# Designing a nanobody against a YlxR domain-containing protein

The target, a YlxR domain-containing protein: MILKKVKKVPQRKCIACQDRDSKKELIRIVKNKEGKIFLDPTGRANGRGAYVCKSSECLKKAIKSKALNKAFKIDVPDEVYDNLLMELEEYEK

The starting nanobody, numbered sequentially along its chain: QLQLVESGGGLVQAGGSMRLSCAASRNIDNYIMGWHRQAPGKQRELVAKILRGRTRYADSVKGRFTISRDNTKNTVYLQMNSLKVEDTAVYYCAALDYRENEYYWGQGTQVTVSS

Structure prediction before any mutation:
Amino acid sequence: MILKKVKKVPQRKCIACQDRDSKKELIRIVKNKEGKIFLDPTGRANGRGAYVCKSSECLKKAIKSKALNKAFKIDVPDEVYDNLLMELEEYEK
Amino acid sequence: QLQLVESGGGLVQAGGSMRLSCAASRNIDNYIMGWHRQAPGKQRELVAKILRGRTRYADSVKGRFTISRDNTKNTVYLQMNSLKVEDTAVYYCAALDYRENEYYWGQGTQVTVSS
């Protein structure tokens, strides 16, 4: 009884959208053990992860609601949020 | 490793203009470049930042200051117009490697606006 090939795609939810199921368009934001917060487009960085739609509109919602504060259990500075937004806009094109 | 050298500061009368330069030791395409300032007794504050063609400004300088860059010279500029006494500060060039969330800072250049 060996589970050989399981498509392990966790159901990730955007921290700004309420239970959206579009995991294909998510990008990870990570807080590493030094407390640094940055975009992790490959998903390989070590740390606590949170996911947001690959969309500046969704990240703007997260900024307004301070969604990363709850996800990372810290008070994330406004500057960090704006840096993330500037960077995400590069991934949109 | 990334080194930043500011220049262009000095004394200017209120209403005047000044341009600051920040020369980087390598290509700046993948950094959020910015200017911050710190007046005596105050916390350092962001003035302006740029990532490629995208800019952001503090409300206190919108319409008066312009950040720009010249990638062929690895240099970022801050054009400051309509200067006020409250713009007096040490101005620091900053570069954020946003993949590693690592800041690099210059040593600062003094801007003094006299009335």

All structures and binding outcomes here are computed, not measured.

## Design 1

Q: Say we engineer E100->S into the binder. Gain, loss, or no real change in predicted binding?

A: No real change. In the binder's CDR3 loop, E100 only grazes target K36, and serine makes no lasting contact, so little seems to be at stake. The starting design stays.

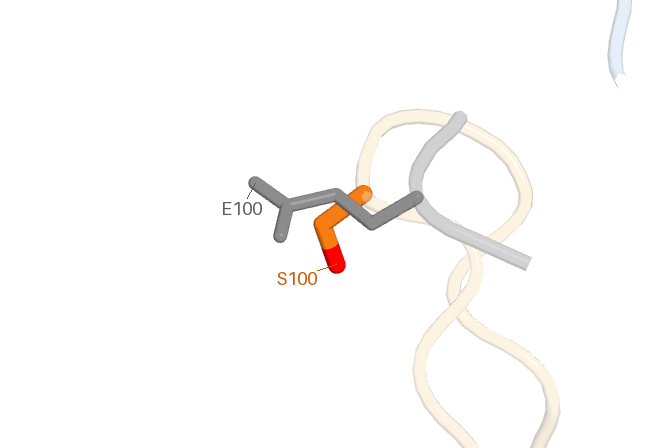
Close-up of E100->S, with the old side chain gray and the new one orange; target residues, blue elsewhere, are too distant to appear. These views use one predicted model apiece and draw its polar contacts as dashes; only those that persist from model to model count as bonds in the text.

## Design 2

Q: What's the predicted binding outcome of R52->H?

A: No meaningful shift. The CDR2 arginine forms a salt bridge with target E90. Histidine instead hydrogen-bonds to that glutamate and rests against it, apparently an even trade. We keep R52.

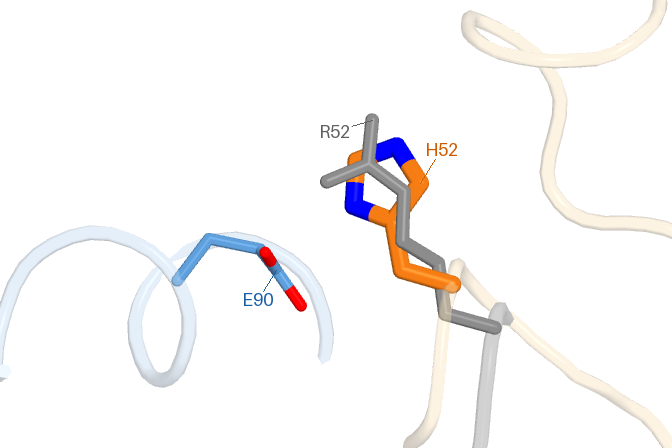
R52->H beside target E90.

## Design 3

Q: Is modelled complex formation favoured or disfavoured by K49->M + Y98->V + R99->D?

A: Neither, though the binder docks differently. In CDR2, K49 pairs with target D82, hydrogen-bonds to N83 and touches M86; methionine lies against M86 and E90. In CDR3, position 98 leaves target E87 for K60, and position 99 loses its faint contact with F38 and P41. None of these mutations is kept.

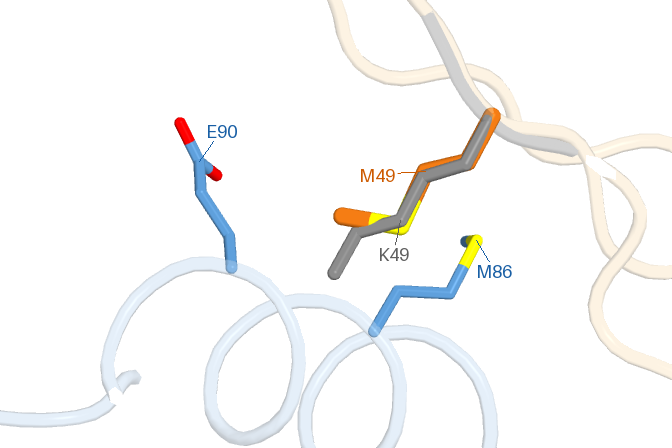
K49->M near target M86 and E90, with the old binder laid onto the new pose.

## Design 4

Q: Say we introduce R99->A. Gain, loss, or no real change in predicted binding?

A: Loss. Binder R99 only brushes target F38 and P41, yet the alanine variant cannot be placed reliably on the target. Such light contacts do not explain the result. R99 stays.

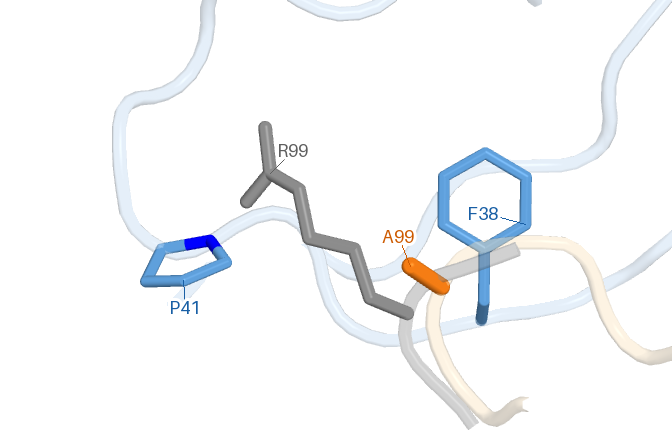
R99->A with target F38 and P41.

## Design 5

Q: What's the computed binding outcome of R56->S?

A: A reduction. From CDR2, R56 forms salt bridges with target D82 and E89 and lies against M86. Serine has neither the reach nor the charge for this, which may be why its binding position becomes uncertain. We keep arginine.

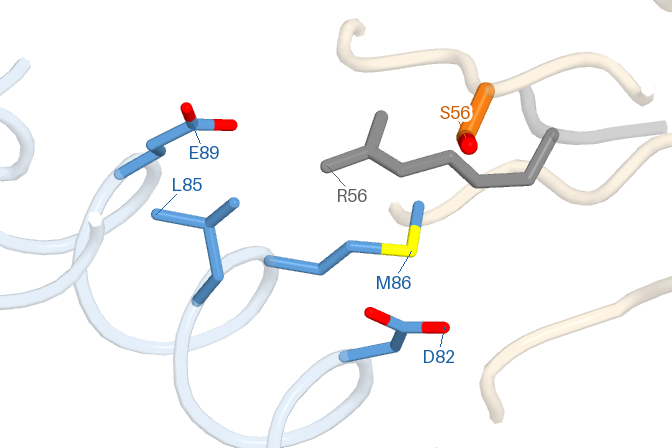
R56->S with target D82, L85, M86 and E89.

## Design 6

Q: Is complex formation predicted to be favoured or disfavoured by R56->G + Y98->W + Y103->W?

A: Disfavoured, and no dependable docking emerges. Glycine removes the R56 salt bridges, while bulkier rings replace binder Y98, against target E87, and Y103, hydrogen-bonded to target E79 and N83. Design 5 suggests that losing R56 could suffice, so the tryptophans cannot be judged. All are discarded.

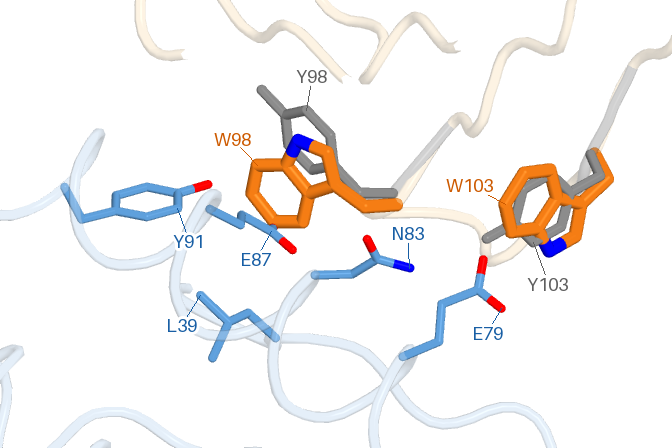
Y98->W + Y103->W laid onto the earlier pose, near target L39, E79, N83, E87 and Y91.

## Design 7

Q: Say we build in Y98->K + R99->Y + N101->D. Gain, loss, or no real change in expected binding?

A: No real change. CDR3 positions 98 and 101 still touch target E87 and K36, but neither new charge forms a salt bridge. Binder Y99 settles against target F38, and binder Y103 against E79, without net benefit. The starting sequence remains the best design so far.

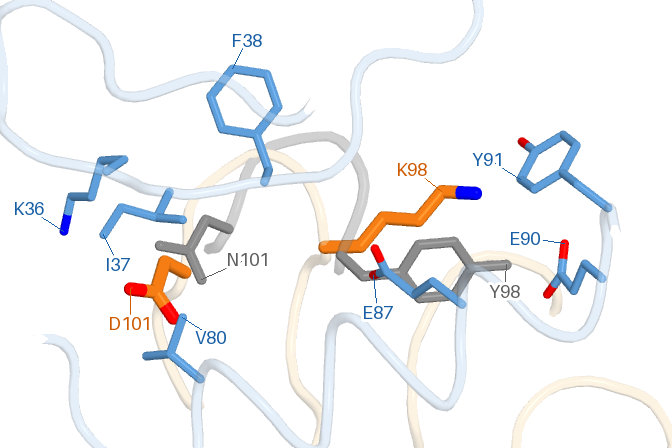
Y98->K + N101->D amid target residues including K36, F38 and E87.

## Design 8

Q: What's the predicted binding outcome of K49->R?

A: A reduction. Lysine engages target D82, N83 and M86, whereas the arginine variant finds no convincing placement. The charge is unchanged, so the larger, flat end of arginine may fit poorly here. K49 stays.

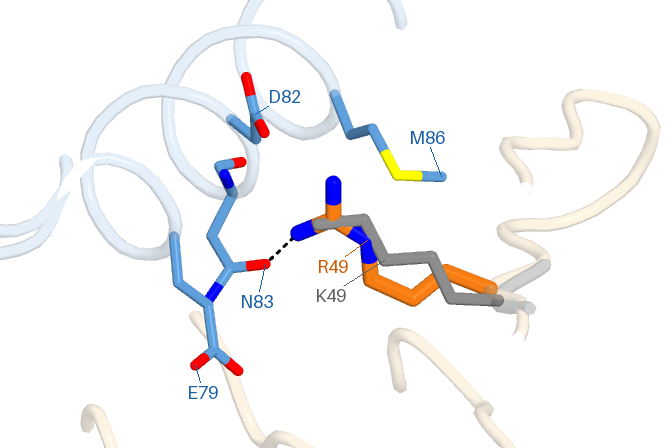
K49->R with target E79, D82, N83 and M86.

## Design 9

Q: Is modelled complex formation favoured or disfavoured by G53->T + Y98->R + N101->A?

A: Favoured. In CDR2, G53 has no stable partner, while threonine hydrogen-bonds to target E90 and K93. R98 keeps the contact with target E87 and adds a salt bridge, and A101 still touches target K36. The new polar bonds plausibly help, but no mutation can be credited alone. All three are carried forward.

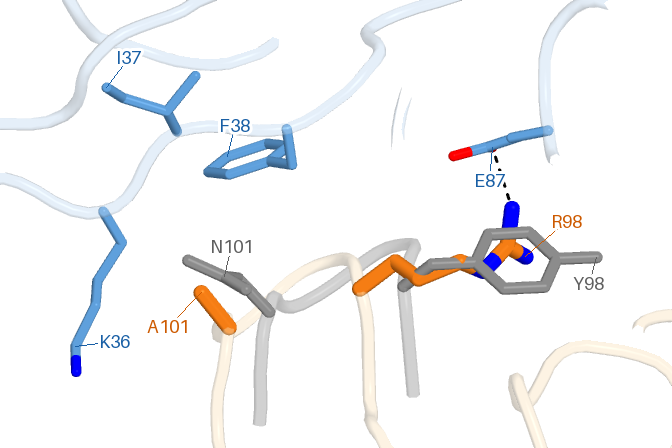
Y98->R + N101->A with target K36, I37, F38 and E87.

## Design 10

Q: Say we engineer in E100->I. Gain, loss, or no real change in predicted binding?

A: Gain. Glutamate skims target K36, and isoleucine skims F38 as well. Since serine made no difference earlier, a nonpolar group near that ring may matter more than removing the charge, though the contacts are too faint to be sure. I100 is kept.

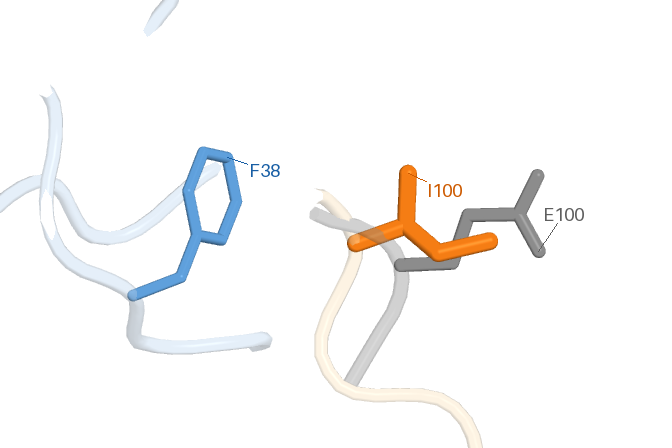
E100->I beside target F38.

## Design 11

Q: What's the computed binding outcome of R54->T?

A: A large improvement. In CDR2, R54 forms a salt bridge with target E89 but sits near the positive K93. Threonine hydrogen-bonds to target E90 and K93 and nestles against M86. Exchanging repulsion for hydrogen bonds probably outweighs the lost bridge. T54 joins the best design so far.

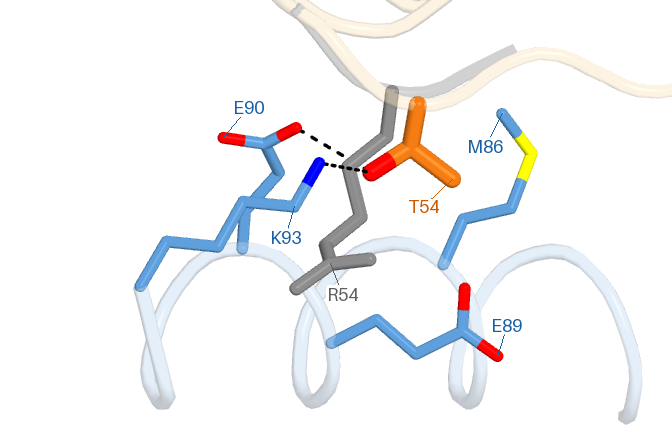
R54->T with target M86, E89, E90 and K93.

## Design 12

Q: Is complex formation predicted to be favoured or disfavoured by T53->R + R56->H + R98->H?

A: Strongly disfavoured. R53 retains only a backbone hydrogen bond to target E90 and brings positive charge near K93. H56 loses the salt bridges to target D82 and E89. H98 trades its bridge to target E87 for a hydrogen bond, and binder A101 leaves target F38. Any of these could contribute, and the set is dropped.

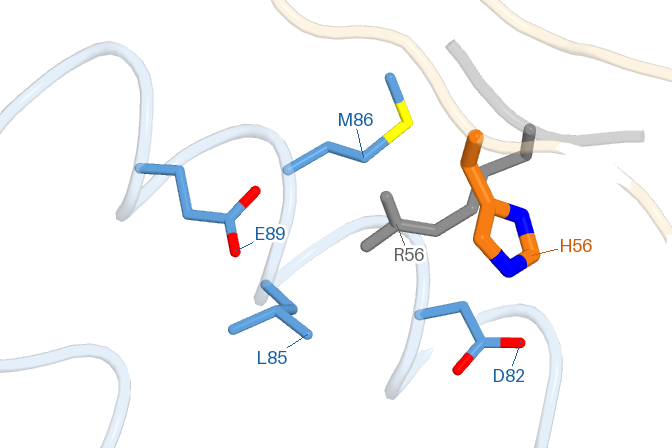
R56->H with target D82, L85, M86 and E89.

## Design 13

Q: Say we make R98->N. Gain, loss, or no real change in expected binding?

A: Loss. Asparagine still touches target E87, but the salt bridge goes, as does the contact between binder A101 and target F38. A short polar side chain seems to offer nothing in exchange. We do not keep it.

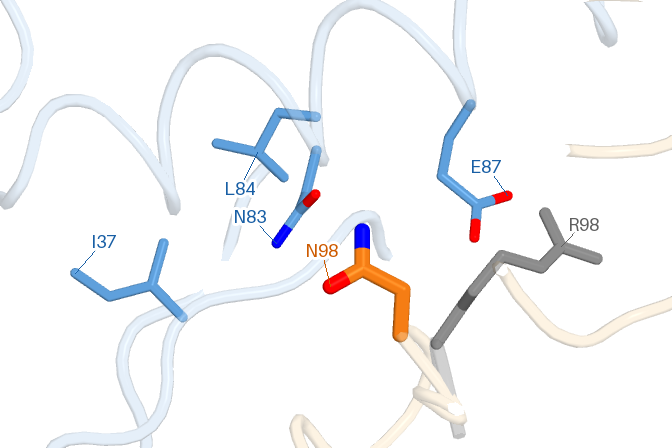
R98->N with target I37, N83, L84 and E87.

## Design 14

Q: What's the predicted binding outcome of I100->L?

A: A reduction. Leucine keeps the glancing contact with target K36 but misses F38. Both side chains are nonpolar and equal in size, so branching may make the difference. I100 stays.

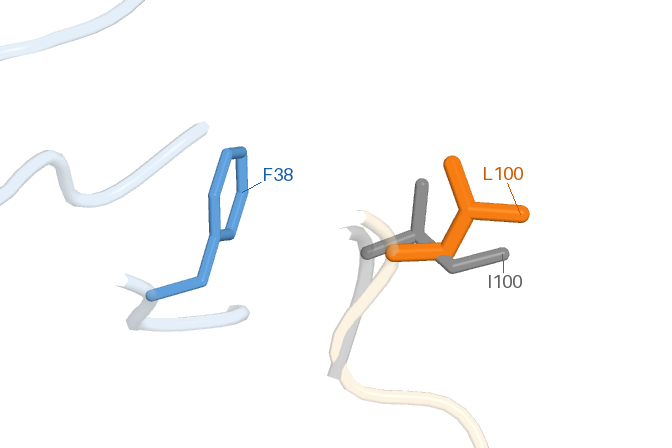
I100->L beside target F38.

## Design 15

Q: Is modelled complex formation favoured or disfavoured by L96->Y?

A: Neither; it is essentially unaffected. Either side chain at this CDR3 position leans on target N83, and an added contact between binder Y103 and target E79 brings no evident advantage. We keep leucine.

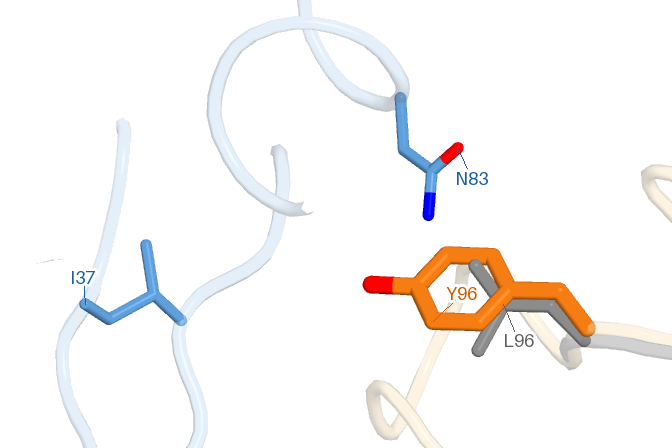
L96->Y with target I37 and N83.

## Design 16

Q: Say we combine T54->I + L96->D + R98->D. Gain, loss, or no real change in predicted binding?

A: A large loss, and the binder shifts position. Residue 54 gives up its hydrogen bonds to target E90 and K93 and moves onto D82, N83 and M86. Residue 96 leaves target N83 and pairs with K60, but lies near E89. Residue 98 swaps its bridge to target E87 for a place near D82. The acidic helix probably repels both aspartates, though the effects cannot be separated. Nothing is kept.

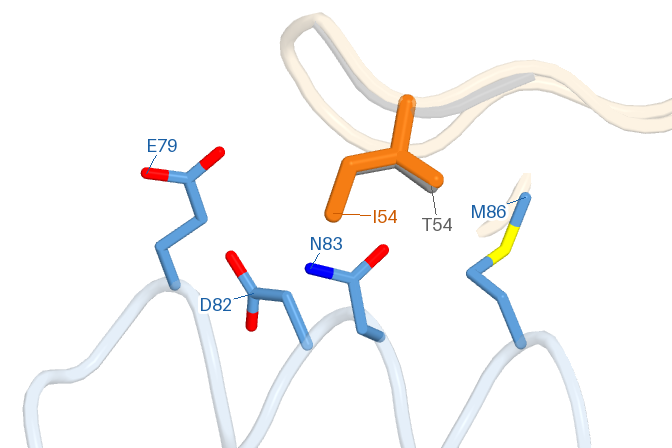
T54->I near target E79, D82, N83 and M86, with the old binder laid onto the new pose.

## Design 17

Q: What's the computed binding outcome of R98->I?

A: An improvement. Isoleucine stays against target E87 without a salt bridge, and binder A101 gains a backbone hydrogen bond to target K36. Unlike asparagine, this branched nonpolar residue may shape CDR3 well enough to repay the lost charge. I98 is carried forward.

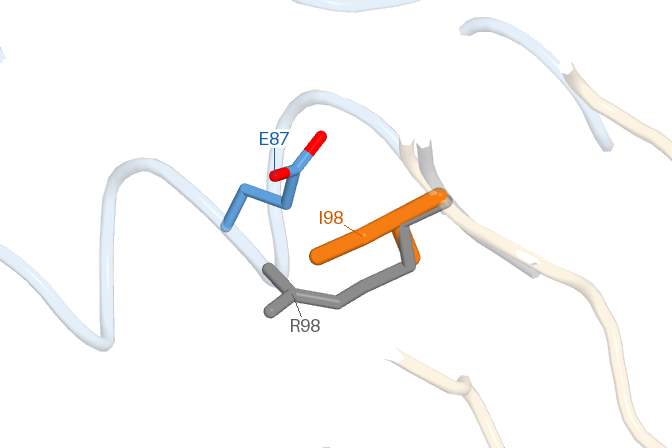
R98->I beside target E87.

## Design 18

Q: Is complex formation predicted to be favoured or disfavoured by M33->I + R99->Y + I100->L?

A: Disfavoured. Position 33, in CDR1, has no persistent target contact either way. R99 by now bonds to the backbone of target L39, pairs with E87 and touches P41; tyrosine keeps only P41. L100 misses target F38, and binder A101 loses its hydrogen bond to K36. Leucine already hurt on its own, so the tyrosine's share is uncertain. The set is discarded.

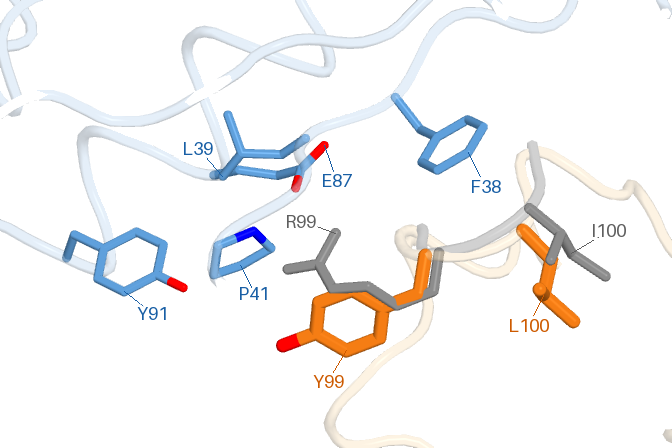
R99->Y + I100->L with target F38, L39, P41, E87 and Y91.

## Design 19

Q: Say we engineer in I98->H. Gain, loss, or no real change in predicted binding?

A: A large loss. Histidine touches target E87 as isoleucine does and even adds a hydrogen bond, so the contacts do not explain the drop. I98 stays.

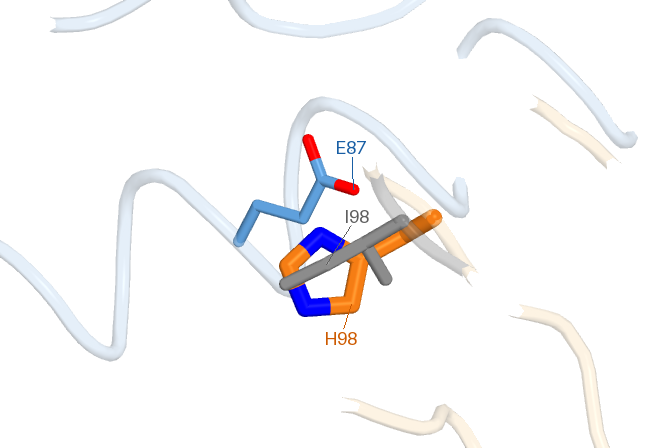
I98->H beside target E87.

## What this target wants

Design 17 is the overall best, with far better predicted binding than the start. It carries G53->T + R54->T + Y98->I + E100->I + N101->A.

Its sequence: QLQLVESGGGLVQAGGSMRLSCAASRNIDNYIMGWHRQAPGKQRELVAKILRTTTRYADSVKGRFTISRDNTKNTVYLQMNSLKVEDTAVYYCAALDIRIAEYYWGQGTQVTVSS

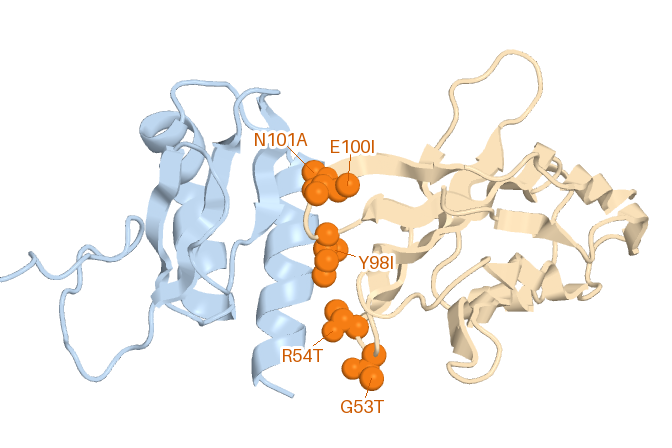
The final complex, with the target pale blue, the binder pale orange and side chains that differ from the start as orange spheres.

The predictions favour a binder that covers the target's acidic helix from E79 to E90. Binder K49 and R56 supply positive charge, both to target D82 and R56 also to E89. Nonpolar I32, L51 and L96 of the binder lie around target N83 and M86, and binder Y103 hydrogen-bonds to E79. Where target E90 meets K93, small neutral hydrogen-bonding residues are favoured, here binder T53 and T54.

In CDR3, the predictions favour isoleucine at 98 and 100. Alongside them, binder R99 reaches target L39 and E87, a small A101 fits against target K36 and F38, and E102 pairs with target K36.

They argue against shortening binder R56, swapping K49 for arginine, and using histidine or asparagine at 98, alanine at 99 or leucine at 100. Positive charge beside target K93 and aspartates facing the acidic helix also look unfavourable, although that evidence comes largely from combined mutations.